The target is a DUF4258 domain-containing protein from Planctomycetota, possibly a single domain of it, and the binder is a nanobody, numbered sequentially along its chain.

Target: MNLHDALIDWDEPDDENSNTGHIAEHGLTPDEVESALFDGDTTFDVSDSSGRPIAFGKTVTGRFIAIVFEVLNIADPLIVRPITAYEVSEPRK

Starting design: QVQLVESGGGLVQAEGSLRLSCLVSGDVFNVLSIGWYRQAPGKQREFVARIVFEIQEKYADSVRGRFTISKDNSKKTLYLQMGSLQPEDTAVYYCRLQNGNDYWGQGTQVTVSS

A model of the two together, with the target as the first chain:
Amino acid sequence: MNLHDALIDWDEPDDENSNTGHIAEHGLTPDEVESALFDGDTTFDVSDSSGRPIAFGKTVTGRFIAIVFEVLNIADPLIVRPITAYEVSEPRK
Amino acid sequence: QVQLVESGGGLVQAEGSLRLSCLVSGDVFNVLSIGWYRQAPGKQREFVARIVFEIQEKYADSVRGRFTISKDNSKKTLYLQMGSLQPEDTAVYYCRLQNGNDYWGQGTQVTVSS
């Protein structure tokens, strides 16, 4: 999956149940979430138990975040919809 | 509906090599993850290797450096190249595909003799 060309599906900001609202509750902006999704060092996984996609990456503002998302379309174009995001501790290598 | 059929298992001597195949058929789209799991007698099924989002390969520590996962989209086939095989690699190997649904193959037996 090449996220560099992905379209990110954001709800209207003034919707009370918007995904923009959900990430704002964790102190994050759509720009921060997108910067983490498009970062070259970001890792992706799919939960063994739930099948839910998740990304772990660093924002341009220097925060390490987890992003739970769904894939609305895998190709032509790639479309992903963030569900929630929150800051997490960066794992030591 | 999606079907996964593994092949290529068998009996091999320790330090030998084997290549497993998983043929994917049916209406396959939005593949999030595809990979290999294994289950030895009396043990829980364990992760071996998978490709996430078509780009990221992940390996269990016990097989890193010895096994290589790959795929050929034109043949709709996932591969596991197994090298430096040891008796503890003896297991039934399963192909798994996640695309919002969760699909498993029937498994193929790999037996490594000392």

All structures and binding changes here come from computation, not measurement. The starting binder lies against the target strand running from Thr43 to Ser47. Its CDR2 residues Val52 and Phe53 rest on target Phe44, while Gln56 and Lys58 hydrogen-bond to that residue's backbone. Binder Arg50 pairs with target Asp45 and Asp48, and Arg96 also grips Asp48. CDR1 reaches target Val46, Pro53, Val71 and Ile74. Each step mutates the template, meaning the best design so far, and is compared with it.

Do V52P, F53Y and I55V together tend to improve or spoil predicted binding?

Result: They spoil it badly, and the starting design remains the template. No reliable pose emerges. These CDR2 mutations could distort the backbone over target Phe44 and put a hydroxyl among hydrophobic side chains, but their effects cannot be separated.

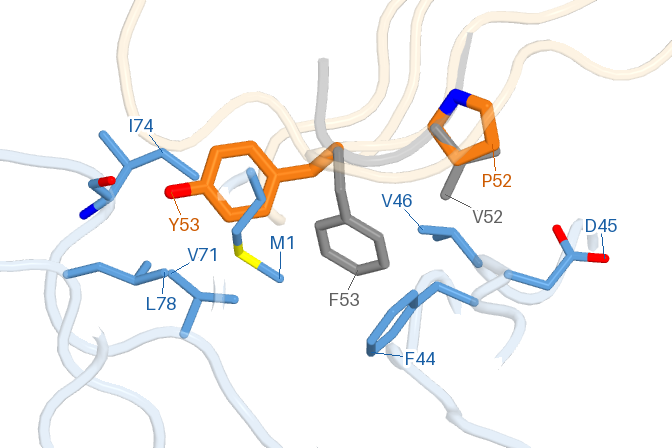
F53Y and V52P overlaid on the earlier pose near target Met1, Phe44 and Asp45, with old side chains gray, new ones orange and target residues blue. The close-ups each come from a single predicted structure, whose polar contacts are dashed; the text follows the consensus of the predictions, so the two can differ.

Is the variant with F29P, L32N and F53L predicted to improve on the template?

Result: Yes, and all three are kept. In CDR1, position 29 makes no lasting contact either way, while Asn32 trades target Val71 for a hydrogen bond to the Gly51 backbone. Leu53 keeps target Met1, Pro53 and Phe69, and binder Ile55 gains Phe44. The set wins despite losing backbone bonds from positions 53 and 56 and the Arg50 bridge to target Asp48.

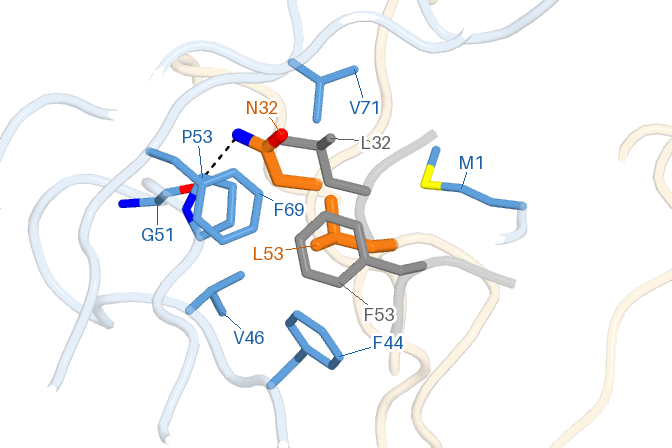
F53L and L32N beside target Met1, Gly51, Pro53 and Phe69.

Do Q56E and Q98M raise, lower or preserve predicted binding?

Result: They raise it, and both enter the template. Glu56 adds contact with target Thr43 and restores a bond to the Phe44 backbone. In CDR3, Met98 covers target Val46 as well as Gly51, plausibly suiting that nonpolar surface better than glutamine. Binder Arg50 also regains its bridge to Asp48.

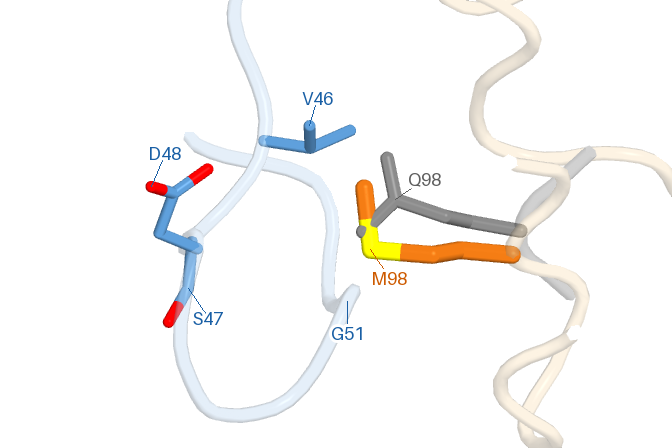
Q98M near target Val46, Ser47, Asp48 and Gly51.

Does E56Q strengthen the binder's predicted hold?

Result: No, it stays roughly where it was, and Glu56 is retained. Glutamine still bonds to the target Phe44 backbone, although its packing and binder Lys58's backbone bond disappear. The negative charge seems dispensable, which suggests that Q98M supplied most of the previous gain.

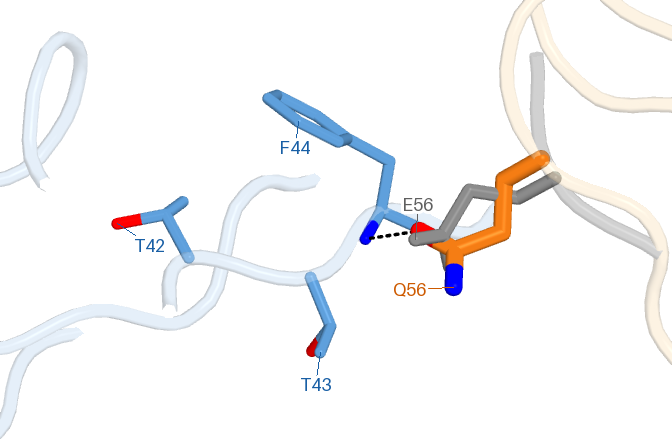
E56Q alongside target Thr42, Thr43 and Phe44.

Does V52L tend to help or harm predicted binding?

Result: It harms it greatly, so Val52 stays. Valine sits against target Phe44 and Asp45, whereas leucine yields no dependable pose. Both are hydrophobic, so the likely problem is too little room for a longer side chain.

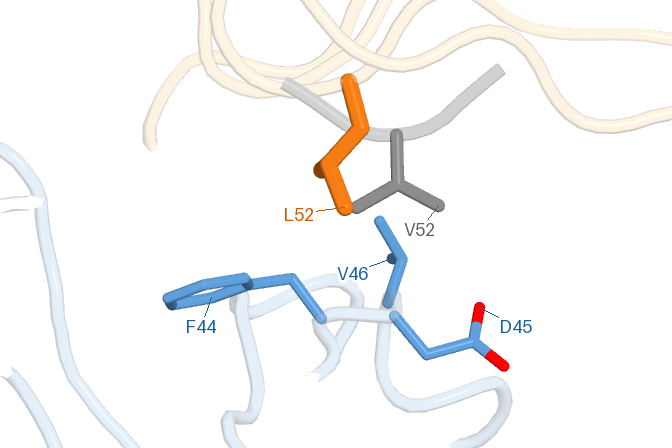
V52L by target Phe44, Asp45 and Val46.

Is the S33A variant a predicted improvement on the template?

Result: Yes, and Ala33 is carried forward. Both side chains lie against target Val46, so the contacts alone do not explain the gain. Removing a hydroxyl with no target partner may make this nonpolar spot easier to bury.

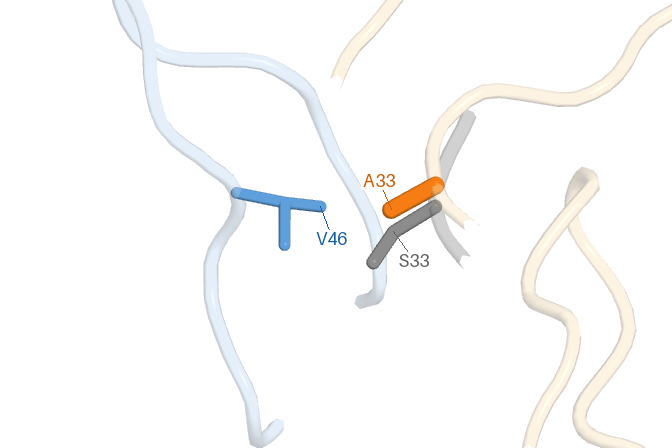
S33A facing target Val46.

Is predicted binding raised, lowered or preserved by M98W?

Result: It is lowered, and Met98 stays. Tryptophan keeps target Val46 and Gly51 and also reaches Asp48. Its rigid ring may fit less comfortably than flexible methionine, despite touching more of the target.

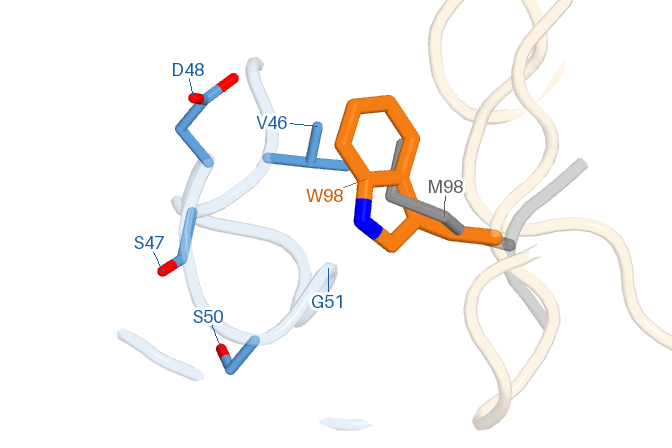
M98W near target Val46, Asp48 and Gly51.

Does L53F tighten the modelled grip on the target?

Result: No, the grip weakens, and Leu53 stays. Phenylalanine adds target Phe44 and Val71 and a backbone bond with Met1, but binder Arg96 loses its salt bridge to Asp48. The larger ring may shift the binder at the expense of that pairing.

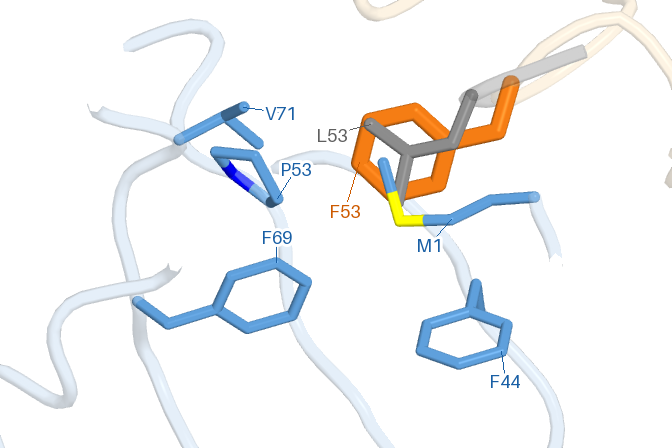
L53F among target Met1, Phe44, Pro53, Phe69 and Val71.

Does N30L tend to improve or spoil computed binding?

Result: It improves it, and Leu30 joins the template. Asn30 touches target Ile74, whereas leucine has no consistent partner. The contacts do not explain this gain, though an effect on the shape of CDR1 is possible.

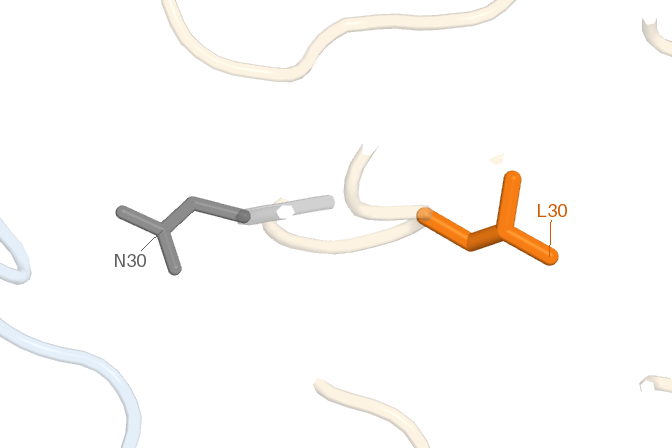
N30L, with the old binder overlaid on the new pose and no target residue near enough to draw.

Is the variant with V31I and E56R predicted to outdo the template?

Result: No, it is a long way behind, and neither is kept. Ile31 loses valine's contacts with target Met1 and Ile74. Arg56 touches only Thr43, and neither it nor binder Lys58 bonds to the Phe44 backbone. Either mutation could be responsible.

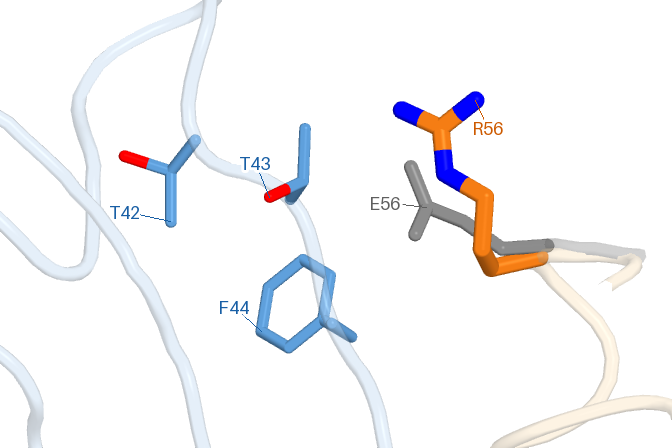
E56R beside target Thr42, Thr43 and Phe44.

Do N32D, E56F and R96N raise, lower or preserve modelled binding?

Result: They lower it sharply and are discarded. No trustworthy pose remains. The replaced residues hydrogen-bond to the target backbone at Gly51, Phe44 and Asp48, respectively. Adding an acid and removing an arginine also seems ill suited to this acidic surface.

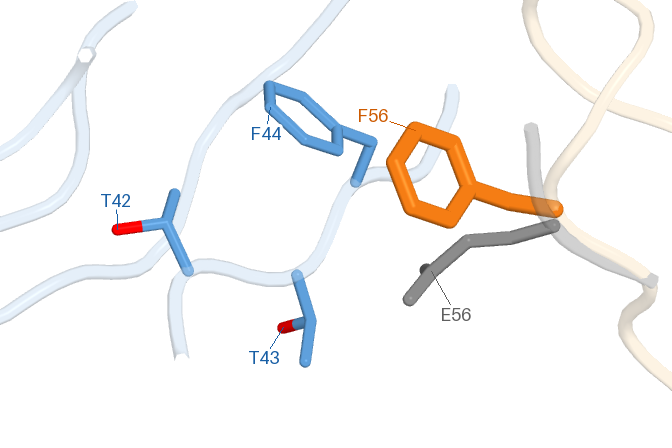
E56F overlaid on the earlier pose near target Thr42, Thr43 and Phe44.

Do R50D and R96L strengthen the predicted hold?

Result: No, it becomes far weaker, and both arginines stay. The variant has no convincing pose. It removes the salt-bridge partners of target Asp45 and Asp48 and puts a negative charge near them, so repulsion probably compounds the loss.

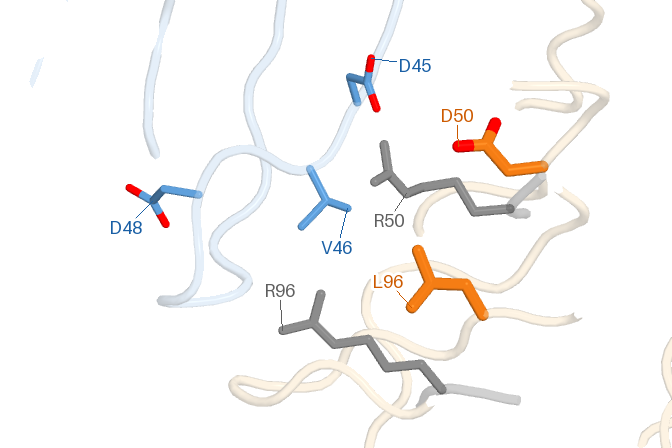
R50D and R96L opposite target Asp45, Val46 and Asp48.

Do N32Y and E56G tend to help or harm predicted binding?

Result: They harm it severely, leaving the template unchanged. Tyr32 exchanges the bond to target Gly51 for packing and a backbone bond at Val71. Gly56 loses touch with the target, binder Lys58 loses its Phe44 bond, and Met98 leaves Gly51. The new contacts apparently cannot offset these losses.

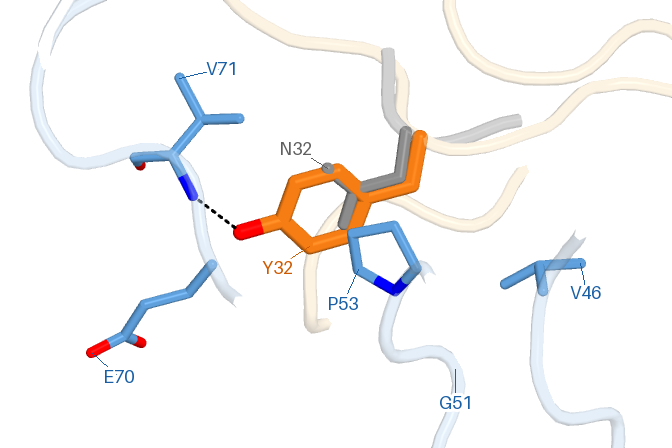
N32Y near target Gly51, Pro53 and Val71.

Is the variant with P29M and L53F a predicted improvement?

Result: No, it is a large step backward, and both are dropped. Pro29, which now rests on target Ile74, gives way to a methionine that only grazes it. Phe53 adds target Val71, but binder Ile55 leaves Phe44. L53F alone was already unfavorable, and losing proline's rigidity may add to the cost.

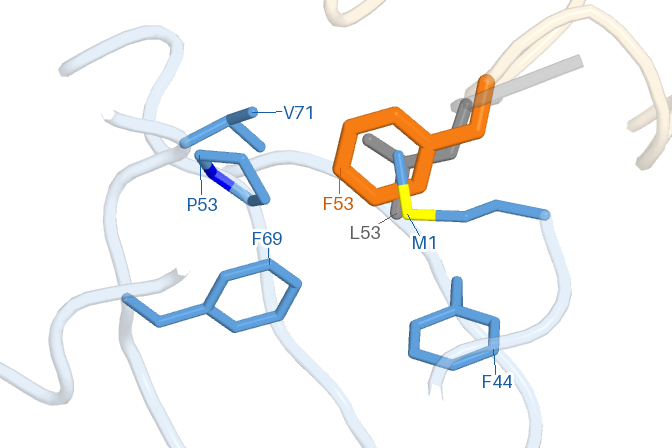
L53F amid target Met1, Phe44, Pro53, Phe69 and Val71.

Do E54F, E56Q and M98Q raise, lower or preserve computed binding?

Result: They lower it greatly, and none is kept. Position 54 goes from no stable contact to brushing target Ile74. Gln56 loses Thr43 and the Phe44 backbone bond, while Gln98 keeps methionine's partners and adds a bond to the Ser47 backbone. E56Q alone was about neutral earlier, which points tentatively to the other mutations or the combination.

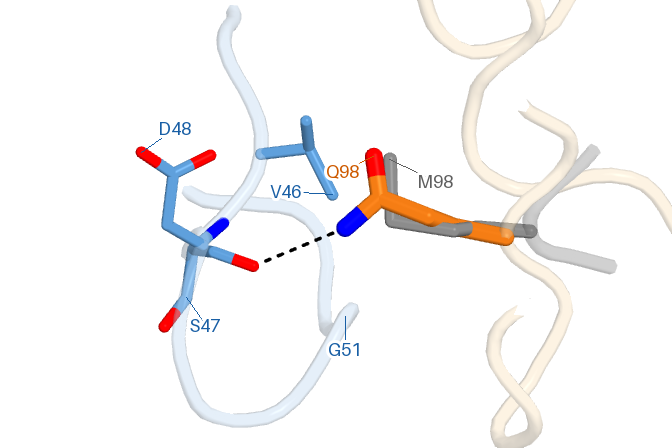
M98Q beside target Val46, Ser47, Asp48 and Gly51.

Do L53I, K58R and R96S strengthen the modelled hold?

Result: No, it weakens greatly, and the template stands. Ile53 swaps target Met1 for Val71, and Arg58 trades the Phe44 backbone bond for a salt bridge to Asp45. Binder Leu30 and Glu54 pick up target Leu72 and Ile74. Ser96, however, lets go of Asp48, a plausible but unproven main cause.

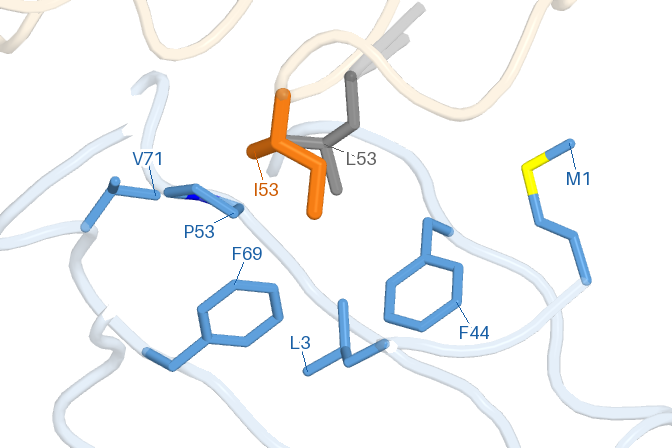
L53I among target Met1, Phe44, Pro53, Phe69 and Val71.

Does V52W tend to improve or spoil predicted binding?

Result: It spoils it badly, and Val52 stays. No credible pose is found. As with leucine, the space against target Phe44 and Asp45 appears too tight for the larger residue.

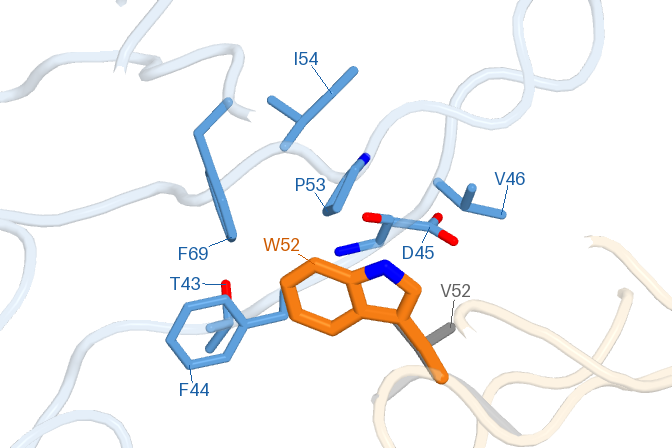
V52W overlaid on the earlier pose near target Phe44, Asp45 and Val46.

The best design carries F29P, N30L, L32N, S33A, F53L, Q56E and Q98M. It is predicted to bind far better than the start, with a confidently modelled interface.

Final design: QVQLVESGGGLVQAEGSLRLSCLVSGDVPLVNAIGWYRQAPGKQREFVARIVLEIEEKYADSVRGRFTISKDNSKKTLYLQMGSLQPEDTAVYYCRLMNGNDYWGQGTQVTVSS

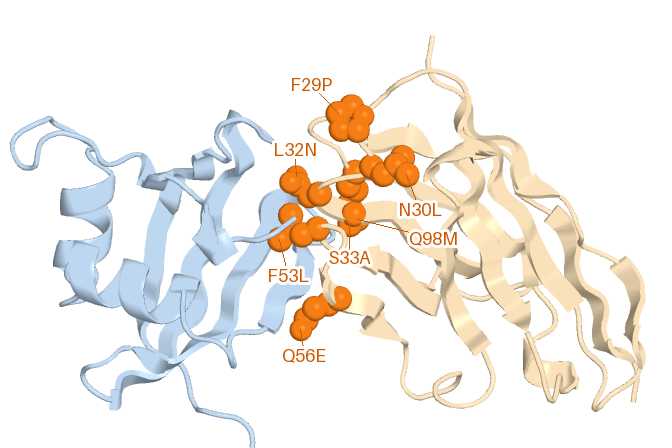
The whole final complex, with the target pale blue, the binder pale orange and side chains that differ from the start as orange spheres.

The predictions favor a binder that meets target Asp45 and Asp48 with positive charge, here Arg50 and Arg96, although those arginines are only ever changed alongside other residues. Along the target's Phe44 backbone, they favor hydrogen-bonding side chains, with glutamate or glutamine at binder position 56 and lysine at 58. Binder Asn32 supplies a similar bond to target Gly51.

The nonpolar contacts call for modest size: binder Val52 against target Phe44, Leu53 against target Met1, Pro53 and Phe69, and Ala33 and flexible Met98 against target Val46. In CDR1, Pro29 and Val31 cover target Ile74, and Leu30 is favored without a steady contact. The predictions discourage enlarging position 52, placing bulky rings at 53 or 98, and giving up the arginines, even where a variant gains new contacts.